The binder covers a surface made of an exposed strand, the helices beside it and the loops at either end. The target is a kinase domain protein from Tetrahymena thermophila, possibly just one domain of it, and the binder is an antibody Fv.

Target sequence: MLILSALQKCQKITNLTLHLSQSNVNLDLAKIIASALEKCQNITNLTLDLRQNNLSQGEQKVIYDQLKNTLKKAKEITVKI

Starting design: VH: QVQLVQSGAEVKKPGSSVKVSCKASGGTISRYAISWVRQAPGQGLEWMGWILPIIGLTNYAQKFQGRVIITADESSNTAYMELNSLKSEDTAVYYCAKDLNYPTDGELKFRPLGLDIWGQGTMVTVSS VL: DIVLTQTPLSLPVSLGDQASISCRSSQSLVYSDGDNMLHWYLQKPGQSPKLLIYKASNRFSGVPDRFSGSGSGTDFTLKISRVEAEDLGVYFCSQSLGFDNETFGAGTKLELK

HC and LC mark the binder's heavy and light chains, each numbered sequentially rather than by an antibody scheme; residues with neither mark belong to the target. All structures and binding effects here are computed, not measured.

At the outset, HC CDR-H3 pairs backbone to backbone with the target from Thr14 to His19. CDR-H2 rests against Cys10, Ile13, Leu18, Ile33 and Leu37, while the LC loops meet His19 through Asn24, plus Asp49 and Arg51. This design is the first running best.

In the first step, lysine in place of LC Ser32 and serine in place of LC Asp100 leave the predicted hold on the target far looser. Originally, LC Ser32 hydrogen-bonds to Arg51 and LC Asp100 to Asn24; the variant cannot be placed reliably. A lysine beside Arg51 may be repelled, but either mutation could be responsible.

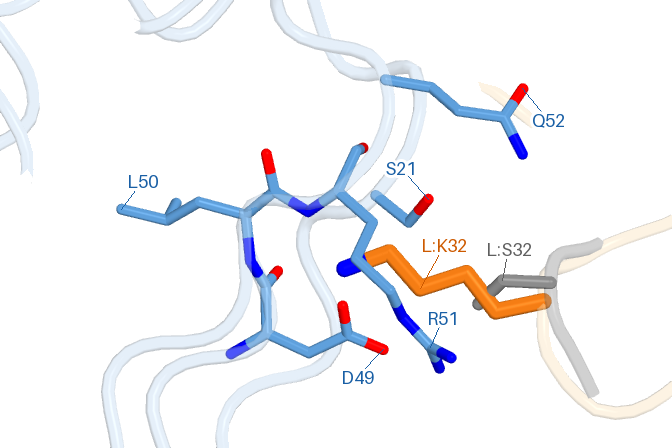
Lysine (orange) in place of LC Ser32 (gray), overlaid on the earlier pose, with target residues including Asp49 and Arg51 in blue. Here and below, any dashes link polar atoms that lie close in one sampled model; the text goes by what most predictions agree on, which may be fewer bonds.

Bearing valine in place of HC Lys109, the binder is predicted to bind more strongly, and this becomes the running best. Both residues lie against Thr17, but the pose moves and LC Phe99 gains a hydrogen bond involving the backbone with Ser23. Valine's branched side chain favors an extended backbone, which plausibly suits this strand pairing.

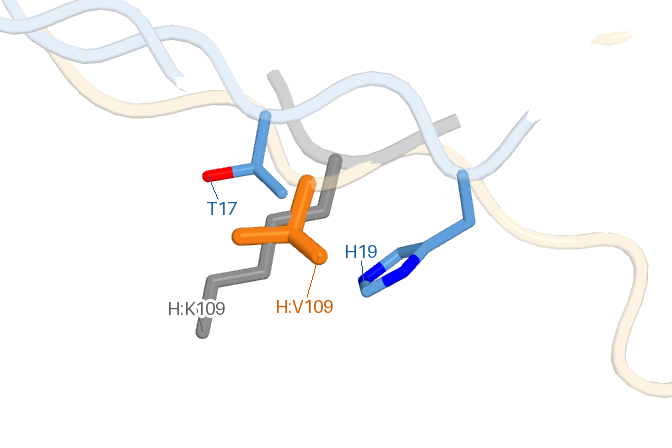
Valine in place of HC Lys109, with Thr17 and His19.

For proline in place of HC Leu57, the computed call is unfavorable. The CDR-H2 leucine contacts Ile33 on a helix, whereas proline makes no lasting contact and the binder shifts. Lost nonpolar contact or a constrained loop could account for this.

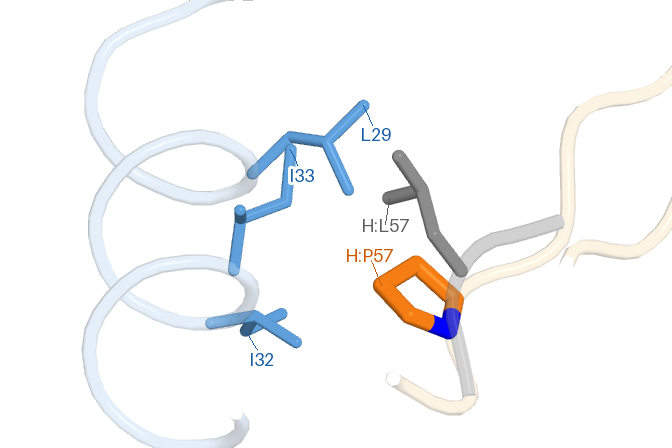
Proline in place of HC Leu57 near Leu29, Ile32 and Ile33, with the old binder overlaid on the new pose.

Leucine in place of HC Ile55 leaves the modelled hold about as it was, and isoleucine stays. Both isomers sit against Leu18, so this CDR-H2 position seems to accept either hydrophobic shape.

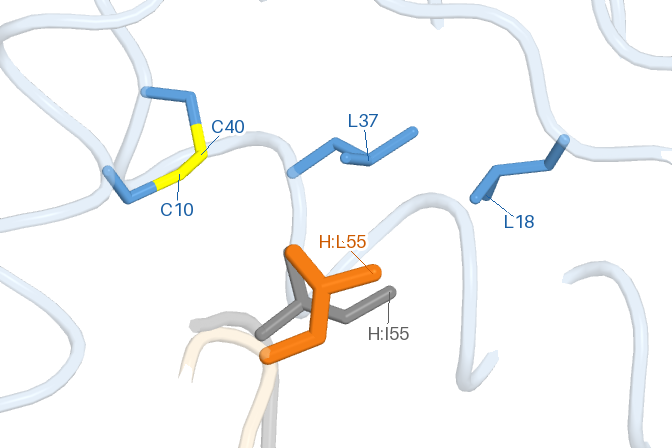
Leucine in place of HC Ile55, with Cys10, Leu18, Leu37 and Cys40.

With glutamate in place of HC Pro53 and threonine in place of HC Leu108, the binder is expected to bind less strongly. The proline only grazes Gln8, while glutamate forms a salt bridge to Lys9, as HC Glu74 now does too. Threonine keeps leucine's contacts with Ile13 and Leu16 and its backbone bonds to Asn15 and Thr17. The contacts do not explain the decline, though losing proline's rigidity or leucine's hydrophobic bulk might.

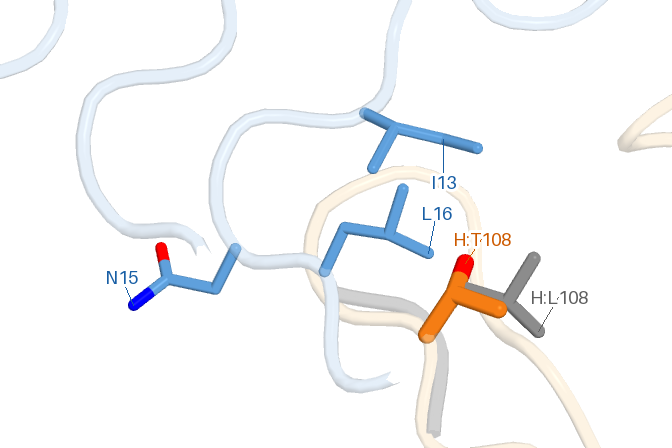
Threonine in place of HC Leu108, with Ile13, Asn15 and Leu16.

The next step puts leucine in place of HC Arg111 and proline in place of LC Asp100, and the predicted effect is roughly neutral. Leucine leans on His19 as arginine does. Proline gives up the contacts with Ser23 and Asn24 and just brushes Met1; LC Phe99 loses its bond to Ser23, while HC Glu74 comes against Lys9. Neither original side chain looks essential, unless the effects cancel. The running best is unchanged.

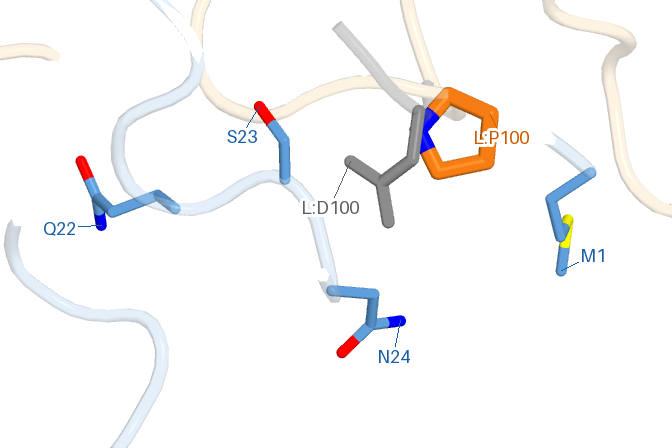
Proline in place of LC Asp100, with Met1, Ser23 and Asn24.

Valine in place of HC Pro53, together with leucine in place of HC Phe110, loosens the computed hold. Valine finds no stable partner. Leucine preserves the backbone bonds to Thr17 and His19 and the contact with Leu18, although the pose changes and LC Tyr31 gains a hydrogen bond to Ser21. Leucine may fill the space less well than a ring, or the proline may matter for the shape of CDR-H2.

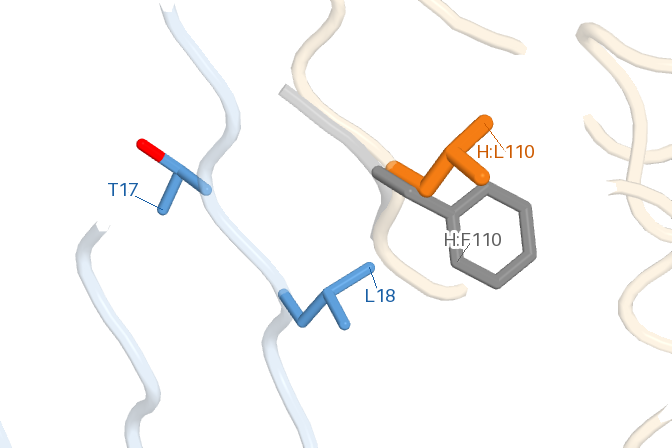
Leucine in place of HC Phe110, with Thr17 and Leu18.

Carrying aspartate in place of HC Leu108, the binder is predicted to bind far less strongly. Leucine nestles against Ile13 and Leu16 within the paired strand, whereas the variant yields no dependable pose. Burying a charge among these nonpolar side chains is probably too costly.

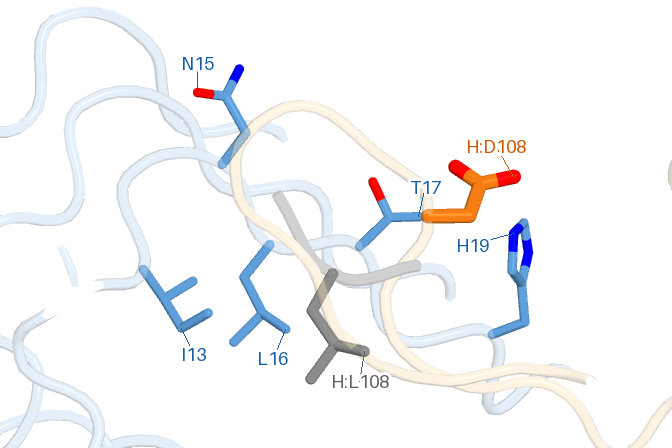
Aspartate in place of HC Leu108, overlaid on the earlier pose, with Ile13, Leu16 and Thr17.

Lysine in place of LC Tyr31 is computed to be unfavorable. The CDR-L1 tyrosine lies against His19 and Ser21 and hydrogen-bonds to His19, Asp49 and the Ser21 backbone. Lysine retains only the last bond, suggesting that a flexible chain cannot stand in for a flat ring tipped with a hydroxyl.

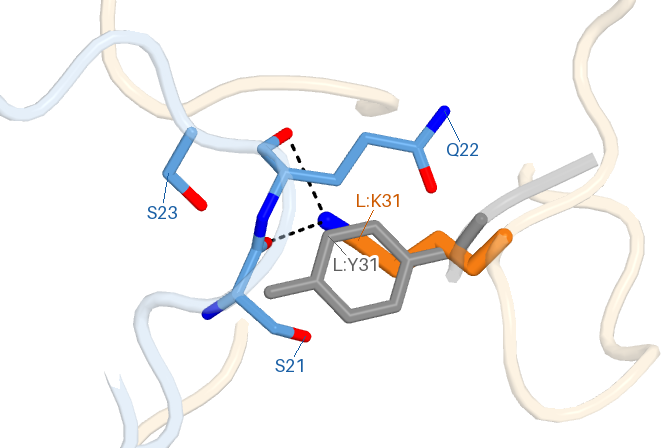
Lysine in place of LC Tyr31 near Ser21, Gln22 and Ser23, with the old binder overlaid on the new pose.

Aspartate in place of HC Arg31 and threonine in place of HC Tyr102 leave the predicted hold far tighter, and both enter the running best. Neither old residue has a consistent target contact, nor does the threonine, but the CDR-H1 aspartate forms a salt bridge with Lys9. HC Ser30 and HC Ile54 also engage Lys9, and the isoleucine gains a backbone bond to Leu7. Reversing the charge near Lys9 is a plausible cause, though the step does not separate the mutations.

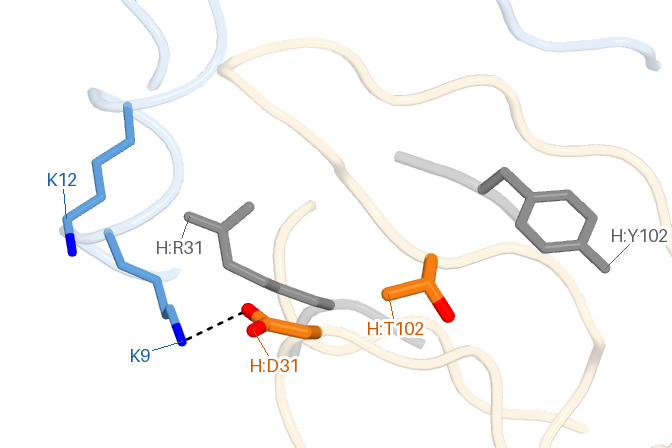
Aspartate in place of HC Arg31 and threonine in place of HC Tyr102, with Lys9 and Lys12.

Given threonine in place of HC Ile54 and asparagine in place of LC Ser32, the binder is expected to bind much less strongly. Isoleucine presses on Lys9, Cys10 and Ile13; the smaller, polar threonine hardly reaches them and lacks the bond to Leu7. Asparagine trades serine's hydrogen bonds to Asp49 and Arg51 for one to Ser21, while still touching Arg51. HC Ser30 also loses its bond to Lys9. Either site could account for the drop.

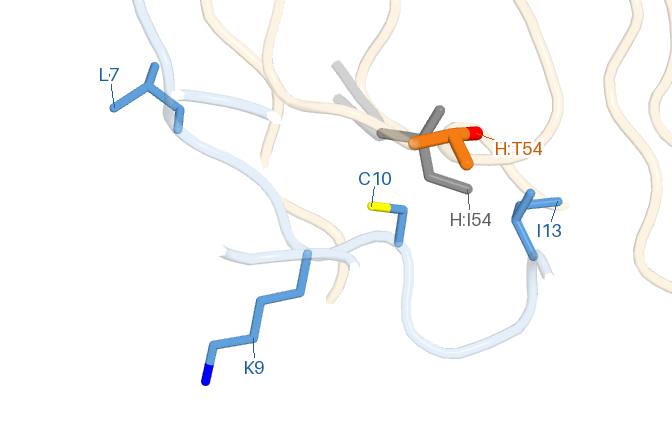
Threonine in place of HC Ile54, with Leu7, Lys9, Cys10 and Ile13.

For isoleucine in place of HC Val109 with threonine in place of LC Leu97, the modelled verdict is unfavorable. Isoleucine keeps the Thr17 contact, but the shorter threonine in CDR-L3 scarcely meets Gln22, on which leucine rests. That loss is the more visible suspect, although the larger HC residue may contribute.

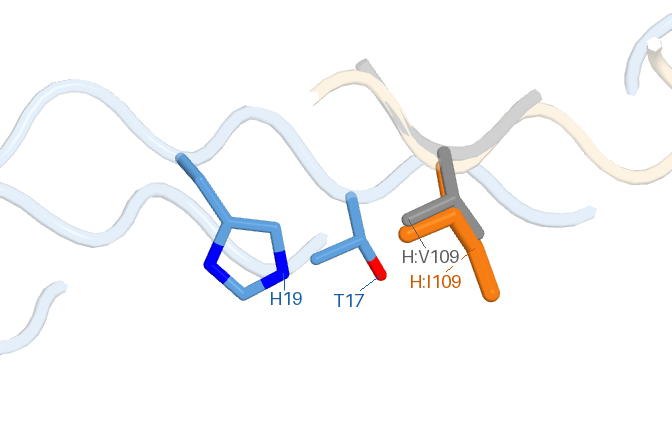
Isoleucine in place of HC Val109, with Thr17 and His19.

Glycine in place of HC Leu108 leaves the predicted hold far looser. The backbone bonds to Asn15 and Thr17 survive, but the contacts with Ile13 and Leu16 vanish. HC Phe110 also leaves Leu18, and the bonds from HC Ser30 to Lys9 and HC Ile54 to Leu7 break. Strand pairing alone seems insufficient without a hydrophobic side chain to anchor it.

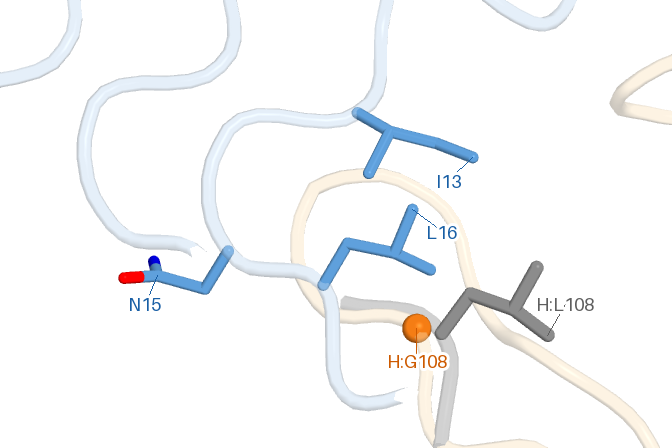
Glycine in place of HC Leu108, with Ile13, Asn15 and Leu16.

Bearing arginine in place of HC Gly56 and histidine in place of HC Phe110, the binder binds far less strongly in the prediction. Glycine skims the target's N-terminal residues, while arginine brings a positive charge close to Lys39. Histidine loses the backbone bonds to Thr17 and His19 and makes only glancing contact with Leu18, which HC Ile55 also leaves. Both charge repulsion and a polar ring at a nonpolar site could contribute.

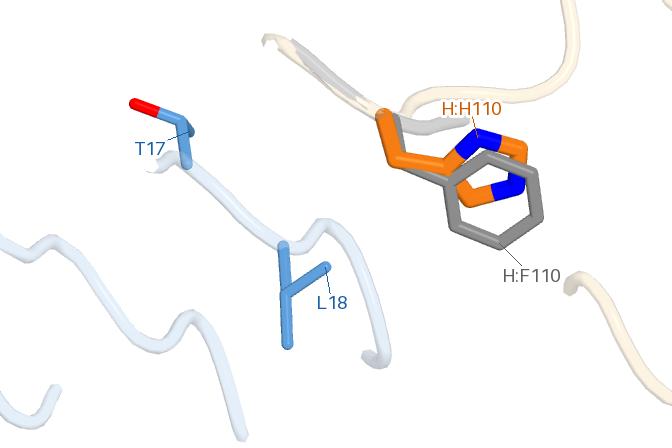
Histidine in place of HC Phe110, with Thr17 and Leu18.

Leucine in place of HC Ile54 plus isoleucine in place of LC Tyr31 is computed to be strongly unfavorable. Leucine still contacts Lys9, Cys10 and Ile13, but lacks the backbone bond to Leu7. Isoleucine keeps none of tyrosine's interactions with His19, Ser21 and Asp49. This agrees with the lysine result at LC position 31, although the HC mutation may add to the loss.

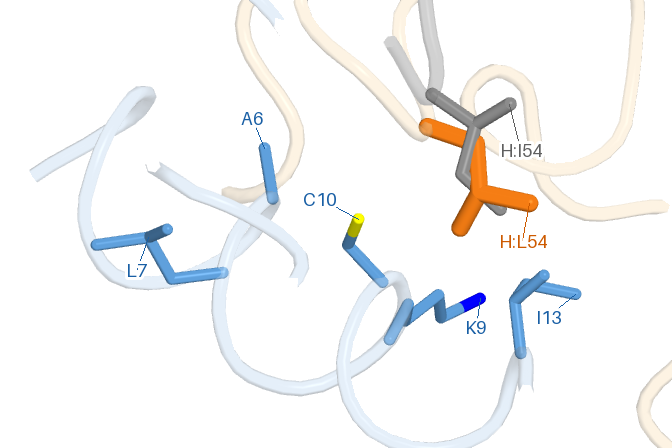
Leucine in place of HC Ile54, with Leu7, Lys9, Cys10 and Ile13.

Glycine in place of HC Ser30 and alanine in place of LC Phe99 leave the predicted hold tighter, and both are kept. Glycine gives up the hydrogen bond to Lys9 and lightly touches Leu7. Alanine retains the backbone hydrogen bond with Ser23 but sheds the ring's contacts with Leu20, Ser23 and Val25, and HC Leu108 loses touch with Ile13. These losses do not explain the gain; smaller residues may simply let the loops settle better.

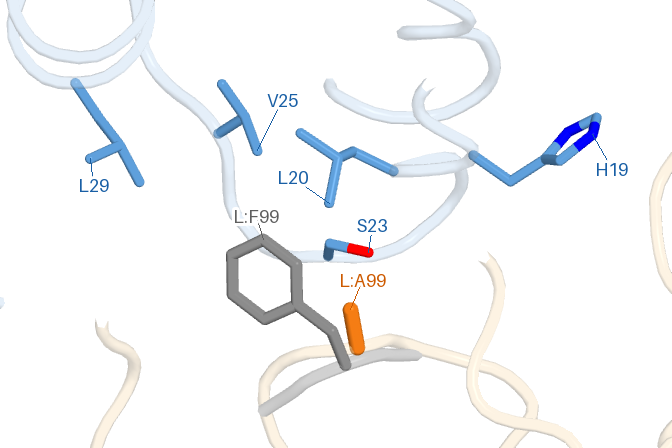
Alanine in place of LC Phe99, with Leu20, Ser23 and Val25.

That last variant is the best overall, with a confidently modelled interface and predicted binding far stronger than at the start. It carries HC Gly30, Asp31, Thr102 and Val109, and LC Ala99.

Final design: VH: QVQLVQSGAEVKKPGSSVKVSCKASGGTIGDYAISWVRQAPGQGLEWMGWILPIIGLTNYAQKFQGRVIITADESSNTAYMELNSLKSEDTAVYYCAKDLNTPTDGELVFRPLGLDIWGQGTMVTVSS VL: DIVLTQTPLSLPVSLGDQASISCRSSQSLVYSDGDNMLHWYLQKPGQSPKLLIYKASNRFSGVPDRFSGSGSGTDFTLKISRVEAEDLGVYFCSQSLGADNETFGAGTKLELK

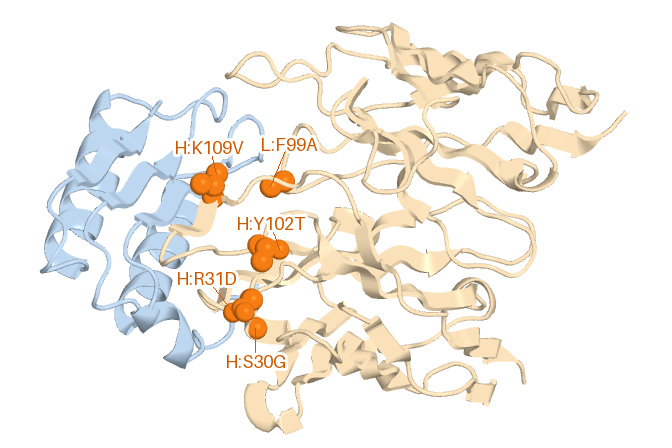
The final complex, with the target pale blue, the binder pale orange and side chains that differ from the start as orange spheres.

The predictions favor a CDR-H3 that pairs with the target from Thr14 to His19, with hydrophobic leucine at HC 108 against Leu16 and valine at HC 109 over Thr17. They also favor tyrosine at LC 31 for His19, Ser21 and Asp49, and a nonpolar CDR-H2, with leucine at HC 57 and isoleucine or leucine at HC 55.

Evidence from paired mutations is less direct, but supports keeping HC Pro53, Ile54 and Phe110, and LC Ser32 and Leu97. Small residues suffice at HC 30 and LC 99. Acidic rather than basic residues appear to suit the surroundings of Lys9, although its salt bridge in the final model comes from HC Glu74, and the variant with glutamate at HC 53 fares worse despite forming one.

The predictions argue against aspartate or glycine at HC 108, proline at HC 57 and loss of the LC 31 tyrosine, and more tentatively against positive charges facing Lys39 or Arg51.